# Side-chain swaps in a nanobody against a peptidase S24/S26A/S26B/S26C domain-containing protein

The target was a peptidase S24/S26A/S26B/S26C domain-containing protein.

Target sequence: MRVQYLGPALPEFLPQSIELDANLLSPMRYLVEVHDEAGVEGDVIEGDLLVVDESRPIQHDDLVIVQSEDALRVFRCHRMGGRLLLIPTVRPSESVFASAAECRGVVVHRARLAIS

Starting nanobody: QVQLVESGGGPVEAGGSLRLSCAASGRTSKILSMAWFRQAPGKEREFLSVLFLLNDFTSIADSVKGRFTMSRDPAKITVYLQMNGLKPEDTAVYYCAANDKFGLSSFKGGSGPSDWGQGTQVTVSS

The predicted pose of the binder on its target:
């Protein structure tokens, strides 16, 4: 599931239709928007706004942002035998192992627009 | 490993302009943002500006807003600092920095950028 970088987690980078508690916004965090049209239900879906914290250690069952080439993607992280297994949010059979060095932070909040 | 090379510094008269360049080489695929700092003699290093490569977002320090502008070359990992209306107080060594972070914390209060250039001297005469 691909995400688009919007900028540092500051009010000017929020989509106009989304309001967040001010304590979630910080120049130490950043914002991404989910852009995977294949995801229609689950933990994250297309159009979700994710607040990502680059400073938090990755823990089991976290949602994490991973950079691969020029793309950012969101995965659920499972700890397996001292390694990190990255599980796609909509296609778990496509899980891959990765190093923590490829991770770009932990999702700490998800905002979802009311569906119209 | 990333190498950063600044150029374009030198002497300039007050009221004049300079354009600094910073070219990145080596392991540039991990660079997410590039920034300019300066350090005057006897002072701490001061943040001036940052540019995020994925969306061209820039942030400029209030002390130089309206006079300094940051931009990039779209074809390569090179950033510029256009400095207009230079004053003697702008005399400093100007540093380029690169970071593999998406937030501003590395530039404004964290551990600092991951990679630094050697600096280029700017001297503004009265």
């Amino acid at each position: 599931m691909r995400v688009q970088y919007l900028g540092p987690a500051l009010p000017e980078f929020l989509p106009q239709s989304i309001e967040l508690d001010a304590n979630l916004l910080s120049p130490m965090r950043y914002l991404v928007e989910v852009h995977d049209e294949a995801g229609v239900e689950g933990d994250v879906i297309e159009g979700d706004l994710l607040v990502v914290d680059e400073s938090r250690p990755i823990q089991h069952d976290d949602l994490v942002i991973v950079q691969s080439e020029d793309a950012l993607r969101v995965f659920r992280c499972h700890r397996m035998g001292g390694r990190l297994l990255l599980i796609p949010t909509v296609r778990p059979s496509e899980s891959v192992f990765a190093s923590a060095a490829e991770c770009r932070g932990v999702v700490v909040h998800r905002a979802r627009l009311a569906i119209s | 490993q990333v190498q950063l090379v600044e150029s374009g510094g030198g002497p300039v008269e007050a009221g004049g302009s300079l354009r600094l360049s910073c070219a990145a080489s080596g392991r540039t695929s991990k660079i997410l943002s590039m920034a300019w700092f300066r350090q005057a003699p006897g002072k701490e290093r001061e943040f001036l500006s940052v540019l995020f490569l994925l969306n061209d977002f820039t942030s400029i320090a209030d002390s130089v807003k309206g006079r300094f502008t940051m931009s990039r070359d779209p074809a390569k990992i090179t950033v510029y600092l256009q400095m207009n209306g230079l004053k003697p107080e702008d005399t400093a060594v100007y540093y380029c920095a690169a970071n593999d972070k998406f937030g501003l914390s590395s530039f404004k209060g964290g551990s600092g950028p991951s990679d630094w250039g050697q600096g280029t001297q700017v001297t503004v005469s009265s």

All structures and binding outcomes here were predicted by computation, and none was measured in an assay.

## 1. Lys30 to Gln

Swapping the binder's Lys30 to Gln in CDR1 was predicted to be harmless, with no real change. The lysine had sat near the target's Arg104, another positive charge. Glutamine should remove any repulsion, but this candidate had no reliable pose to inspect. The starting design remained the parent.

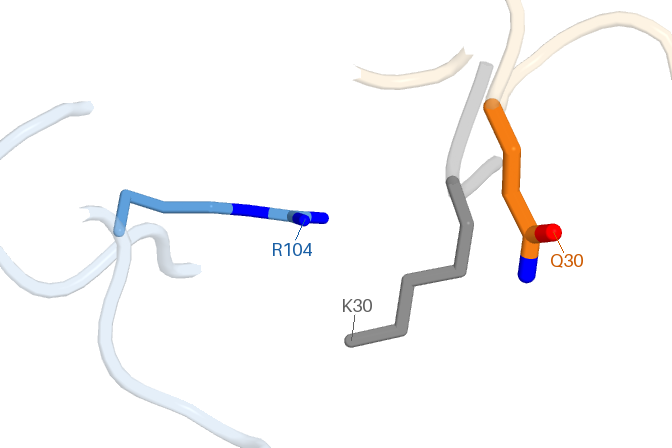
Lys30 to Gln, with the old side chain in gray, the new one in orange and the target's Arg104 in blue. In every panel, a dashed line is a polar contact in that particular model; the discussion ignores those that don't recur across predictions.

## 2. Gly103 to Ala

Gly103 to Ala, in CDR3, was predicted to be helpful. Alanine kept glycine's backbone hydrogen bond to the target's Glu54 and added contact with its Met28 and Arg29, suggesting that the methyl group filled a small gap. The binder's Phe57 and Leu104 also reached the target's Leu10. This candidate became the parent.

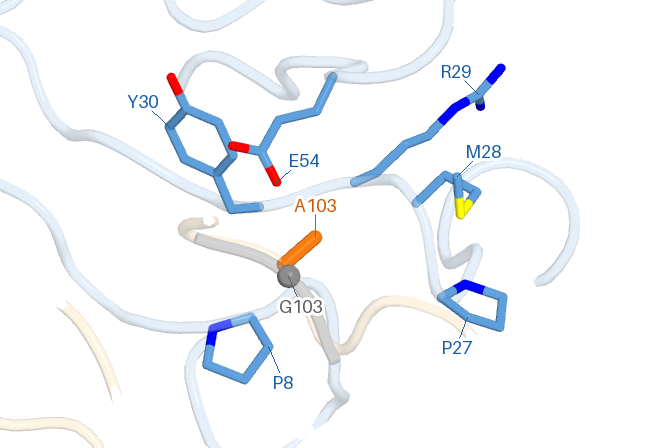
Gly103 to Ala, with target residues including Met28, Arg29 and Glu54.

## 3. Phe52 to Asn

The modelled interaction got weaker with Phe52 to Asn in CDR2. The ring had rested against the target's Pro8, a nonpolar contact that a small amide would probably replace poorly. The candidate could not be placed with confidence, and the swap was dropped.

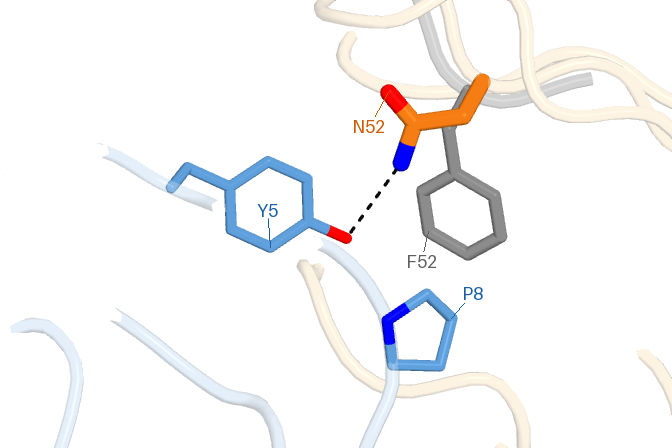
Phe52 to Asn beside the target's Tyr5 and Pro8.

## 4. Phe102 to Arg

Phe102 to Arg, in CDR3, brought a large predicted loss. Phenylalanine had nestled among the target's Tyr5, Tyr30, Leu72 and Arg104, with its backbone hydrogen bonded to Tyr5 and Glu54. No dependable pose emerged, but a positive charge plausibly suited neither the hydrophobic surroundings nor the nearby arginine. The parent stayed.

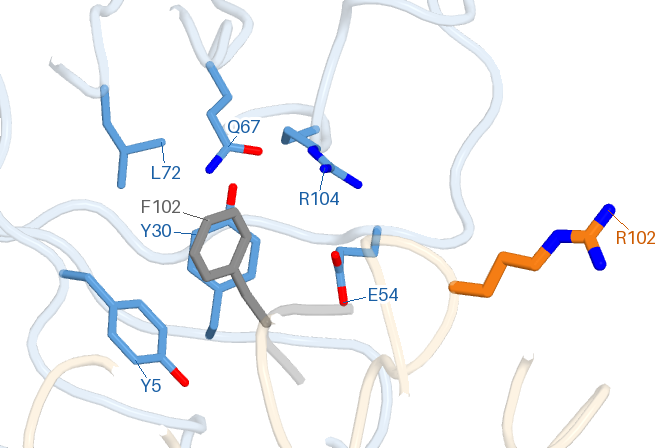
Phe102 to Arg laid onto the parent's pose, among target residues including Tyr5, Tyr30, Leu72 and Arg104.

## 5. Phe57 to Val

Phe57 to Val, in CDR2, gave a large predicted gain. Phenylalanine had touched the target's Pro8, Leu10 and Phe13, whereas valine met only Phe13. However, the binder's Leu54 now reached the target's Leu72, and the binder's Asn55 settled against the target's Tyr5, moving its hydrogen bond from the Leu6 backbone to that of Tyr5. The smaller side chain may have let the whole loop seat better. Val57 was carried forward.

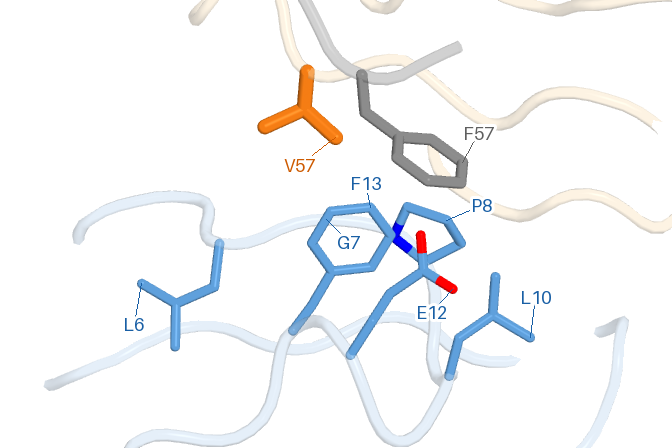
Phe57 to Val, with target residues including Pro8, Leu10 and Phe13.

## 6. Phe52 to Asn and Ser106 to Tyr

Combining Phe52 to Asn in CDR2 with Ser106 to Tyr in CDR3 was predicted to be harmful. Position 52 kept the target's Tyr5 but lost Pro8. Unlike serine, which had no stable contact, Tyr106 lay against the target's Met28 and Glu54 and hydrogen bonded to the Glu54 backbone.

The binder also shifted. Its Leu32 met the target's Gln67 and its Phe47 met Pro8 and Phe13, while its Leu54 and Asn55 left Tyr5. The new contacts apparently did not repay those losses, and neither swap was kept.

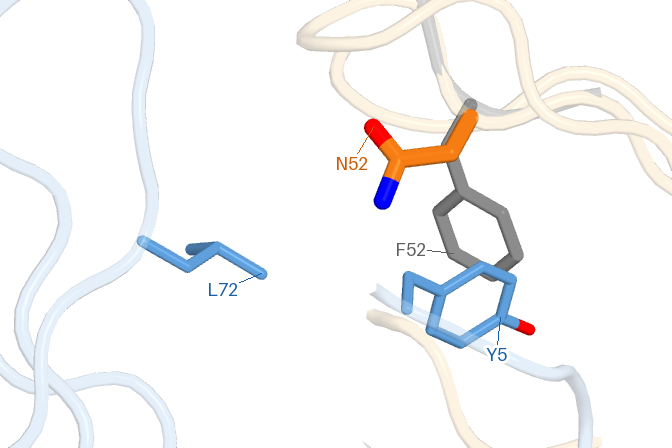
Phe52 to Asn, with the old binder laid onto the new pose near the target's Tyr5 and Leu72.

## 7. Ile31 to Leu and Phe52 to Asn

With Ile31 to Leu in CDR1 and Phe52 to Asn in CDR2, the modelled interaction got much weaker. Neither side chain at 31 consistently touched the target, and position 52 again lost the target's Pro8. In a shifted pose, the binder's Val50, Leu54 and Ser59 met the target's Pro8, Gln67 and Leu6 backbone, respectively. Its Leu54 and Asn55 again left the target's Tyr5, suggesting that Phe52 helped hold CDR2 in place. The pair was discarded.

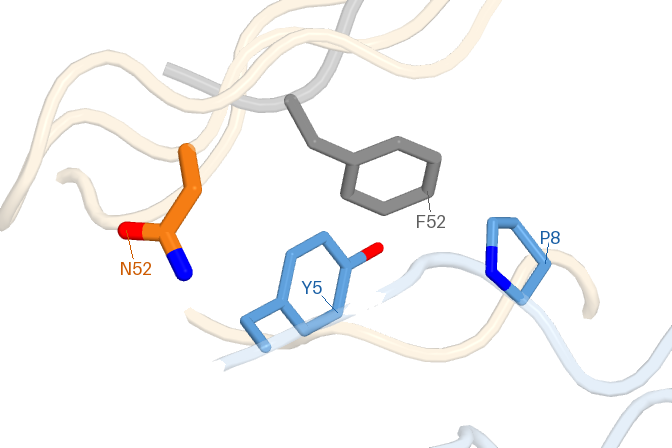
Phe52 to Asn in this candidate, with the target's Tyr5 and Pro8.

## 8. Ala103 to Lys

Ala103 to Lys, in CDR3, was predicted to be very damaging. Lysine kept the target's Met28 and Glu54 and added a hydrogen bond to Ser55, but lost Arg29. The binder's Ser105 gained a hydrogen bond to the target's Pro27 backbone, while its Leu54 and Leu104 lost the target's Tyr5 and Leu10, respectively. A long, charged side chain probably fitted poorly where a methyl group had sufficed. Ala103 stayed.

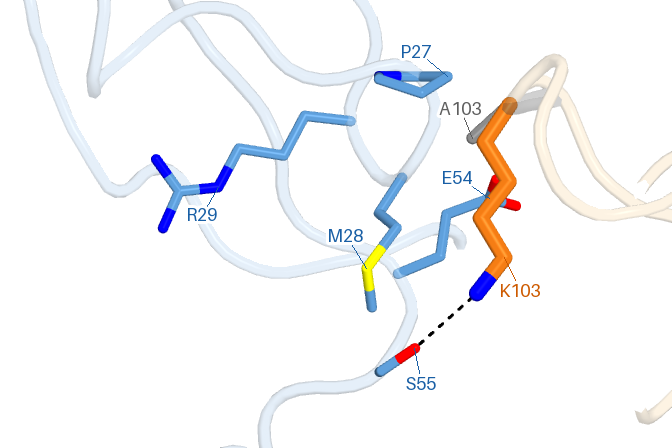
Ala103 to Lys, with target residues including Met28, Arg29, Glu54 and Ser55.

## 9. Phe52 to Asn and Leu104 to Ala

Pairing Phe52 to Asn in CDR2 with Leu104 to Ala in CDR3 produced a large predicted loss. In the parent, Phe52 had covered the target's Tyr5 and Pro8, while Leu104 covered Pro8 and Leu10 and shared a backbone hydrogen bond with Pro27. The new pose was uncertain, but trimming both side chains may have exposed this nonpolar patch. Neither swap was retained.

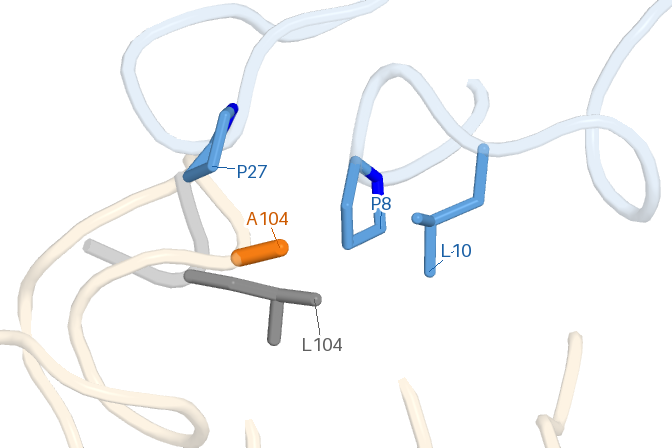
Leu104 to Ala near the target's Pro8, Leu10 and Pro27.

## 10. Lys30 to Gln and Lys101 to Ser

Together, Lys30 to Gln in CDR1 and Lys101 to Ser in CDR3 were predicted to be advantageous. Position 30 made no lasting contact before or after. Lys101 had leaned against the target's Glu54, whereas serine hydrogen bonded to it. The binder's Ala103 lost its backbone bond to that glutamate, and its Asp100 gained a salt bridge with the target's Arg104. The contacts suggested that a short polar group suited position 101, although that swap was never tested alone. Both were carried forward.

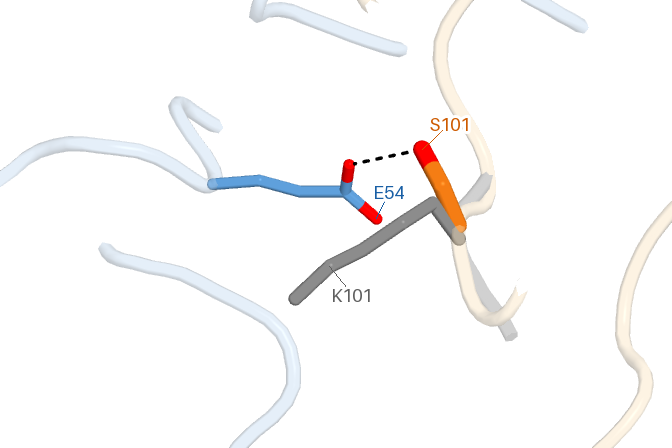
Lys101 to Ser beside the target's Glu54.

## 11. Leu32 to Ile and Ser59 to Tyr

After Leu32 to Ile in CDR1 and Ser59 to Tyr in CDR2, the modelled interaction got stronger. Leucine had only grazed the target's Gln67 and Arg104, while isoleucine sat against Arg104. Serine had scarcely reached the target's Leu10, while tyrosine spread across Leu10, Glu12 and Phe13.

The binder's Val57 added the target's Tyr5 and Leu6, its Leu54 traded Tyr5 for Asp70, and its Asp100 lost the salt bridge. Broader packing probably outweighed those losses, though neither swap could be credited alone. This became the parent.

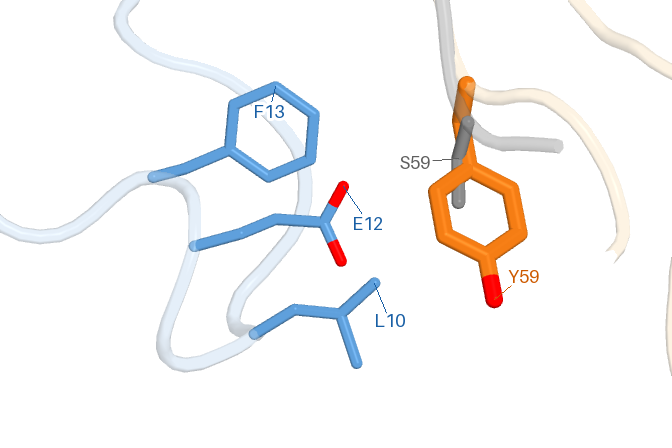
Ser59 to Tyr with the target's Leu10, Glu12 and Phe13.

## 12. Phe102 to Val

Phe102 to Val, in CDR3, was predicted to be very harmful. Valine kept the backbone hydrogen bonds and touched the target's Tyr5, Tyr30 and Glu54, but fell short of Leu72 and Arg104. Among other changes, the binder's Val57 lost the target's Tyr5 and Leu6. Being hydrophobic was apparently not enough without the ring's reach, and the parent was retained.

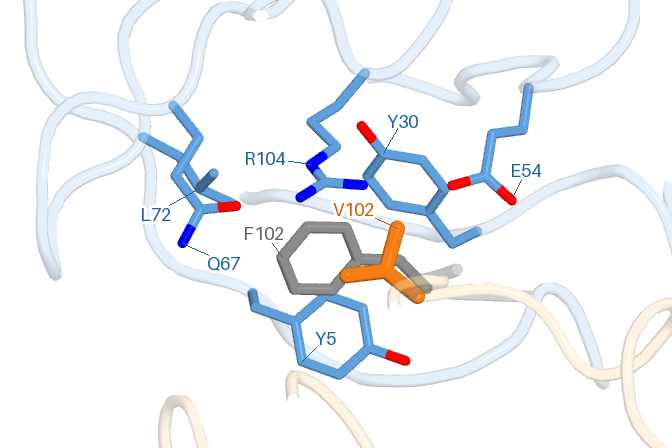
Phe102 to Val among target residues including Tyr5, Tyr30, Leu72 and Arg104.

## 13. Leu104 to Phe

The CDR3 swap Leu104 to Phe led to a large predicted loss. The ring preserved leucine's contacts with the target's Pro8, Leu10 and Pro27 and added Phe13, so its own contacts did not explain the result. It may have crowded its neighbours, since the binder's Tyr59 lost the target's Leu10 and its Val57 lost Tyr5 and Leu6. Leu104 stayed.

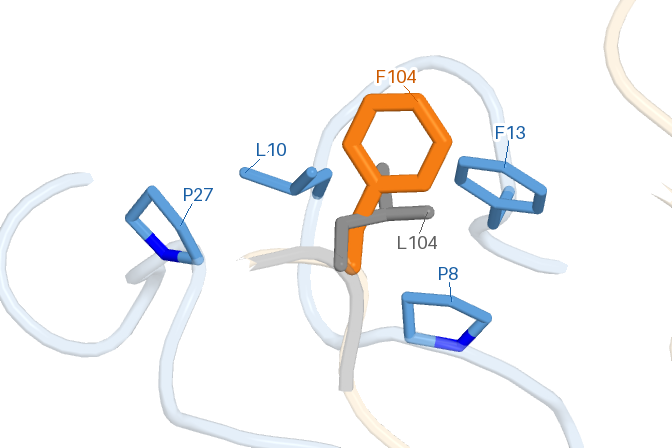
Leu104 to Phe with the target's Pro8, Leu10, Phe13 and Pro27.

## 14. Leu54 to Asn and Phe102 to Ile

Leu54 to Asn in CDR2, together with Phe102 to Ile in CDR3, was predicted to be highly damaging. Leu54 had lain against the target's Asp70 and Leu72, and the binder's Phe102 had also touched Leu72. Both swaps may have reduced nonpolar cover there, but no trustworthy pose was available to check. The candidate was dropped.

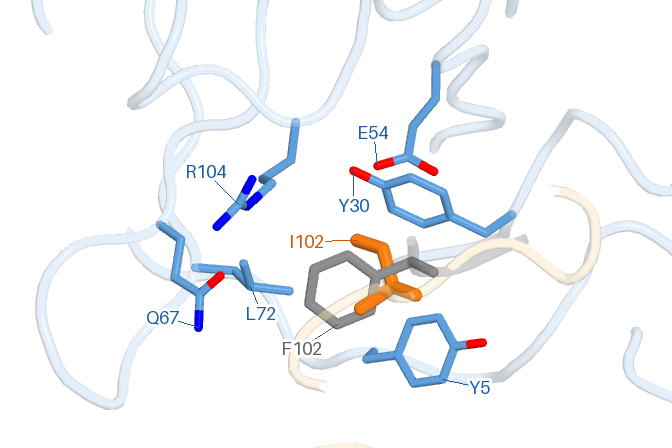
Phe102 to Ile, with target residues including Tyr5, Tyr30 and Leu72.

## 15. Tyr59 to Ser and Phe102 to Pro

Tyr59 to Ser in CDR2 plus Phe102 to Pro in CDR3 made the modelled interaction far weaker. Serine kept the target's Phe13 but lost Leu10 and Glu12. Proline lost the target's Leu72 and the backbone hydrogen bond to Glu54, consistent with its lack of an amide hydrogen. The binder's Ile32 also moved from the target's Arg104 to Gln67. Either swap could have contributed, and neither was kept.

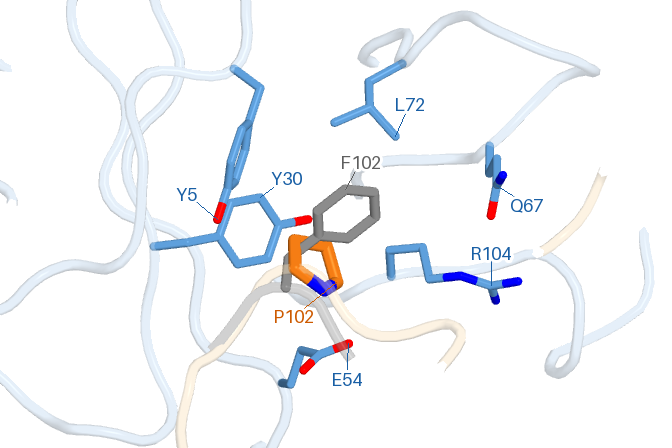
Phe102 to Pro, with target residues including Tyr5, Glu54 and Leu72.

## The final design and what the predictions favored

Candidate 11 was the best overall, with a large predicted gain over the start. It carried Lys30 to Gln, Leu32 to Ile, Phe57 to Val, Ser59 to Tyr, Lys101 to Ser and Gly103 to Ala.

Final sequence: QVQLVESGGGPVEAGGSLRLSCAASGRTSQIISMAWFRQAPGKEREFLSVLFLLNDVTYIADSVKGRFTMSRDPAKITVYLQMNGLKPEDTAVYYCAANDSFALSSFKGGSGPSDWGQGTQVTVSS

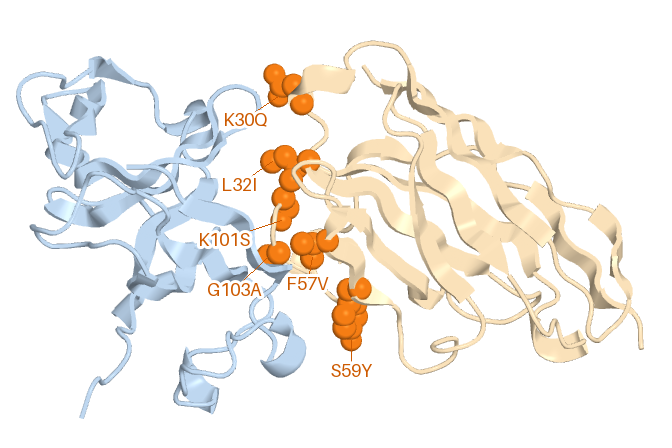
The final complex, with the target in pale blue, the binder in pale orange and the side chains changed from the start as orange spheres.

In CDR3, the predictions favored Phe102 spanning the target's Tyr5, Tyr30, Leu72 and Arg104, with its backbone free to hydrogen bond. Around it they favored a small polar Ser101 facing the target's Glu54, a compact Ala103 against Met28 and Arg29, and an aliphatic Leu104 over Pro8 and Leu10.

In CDR2, the favored arrangement put an aromatic Phe52 on the target's Tyr5 and Pro8, a nonpolar Leu54 by Leu72, and a small Val57 and broad Tyr59 around Phe13. CDR1's Ile32 met the target's Arg104. Support for binder positions 32, 54, 59 and 101 came only from paired swaps.

The predictions argued against Asn at binder position 52, positive charge at 102 or 103, smaller residues at 102, and Phe at 57 or 104. They favored side chains that fitted alongside their neighbours, even over those that touched more of the target themselves.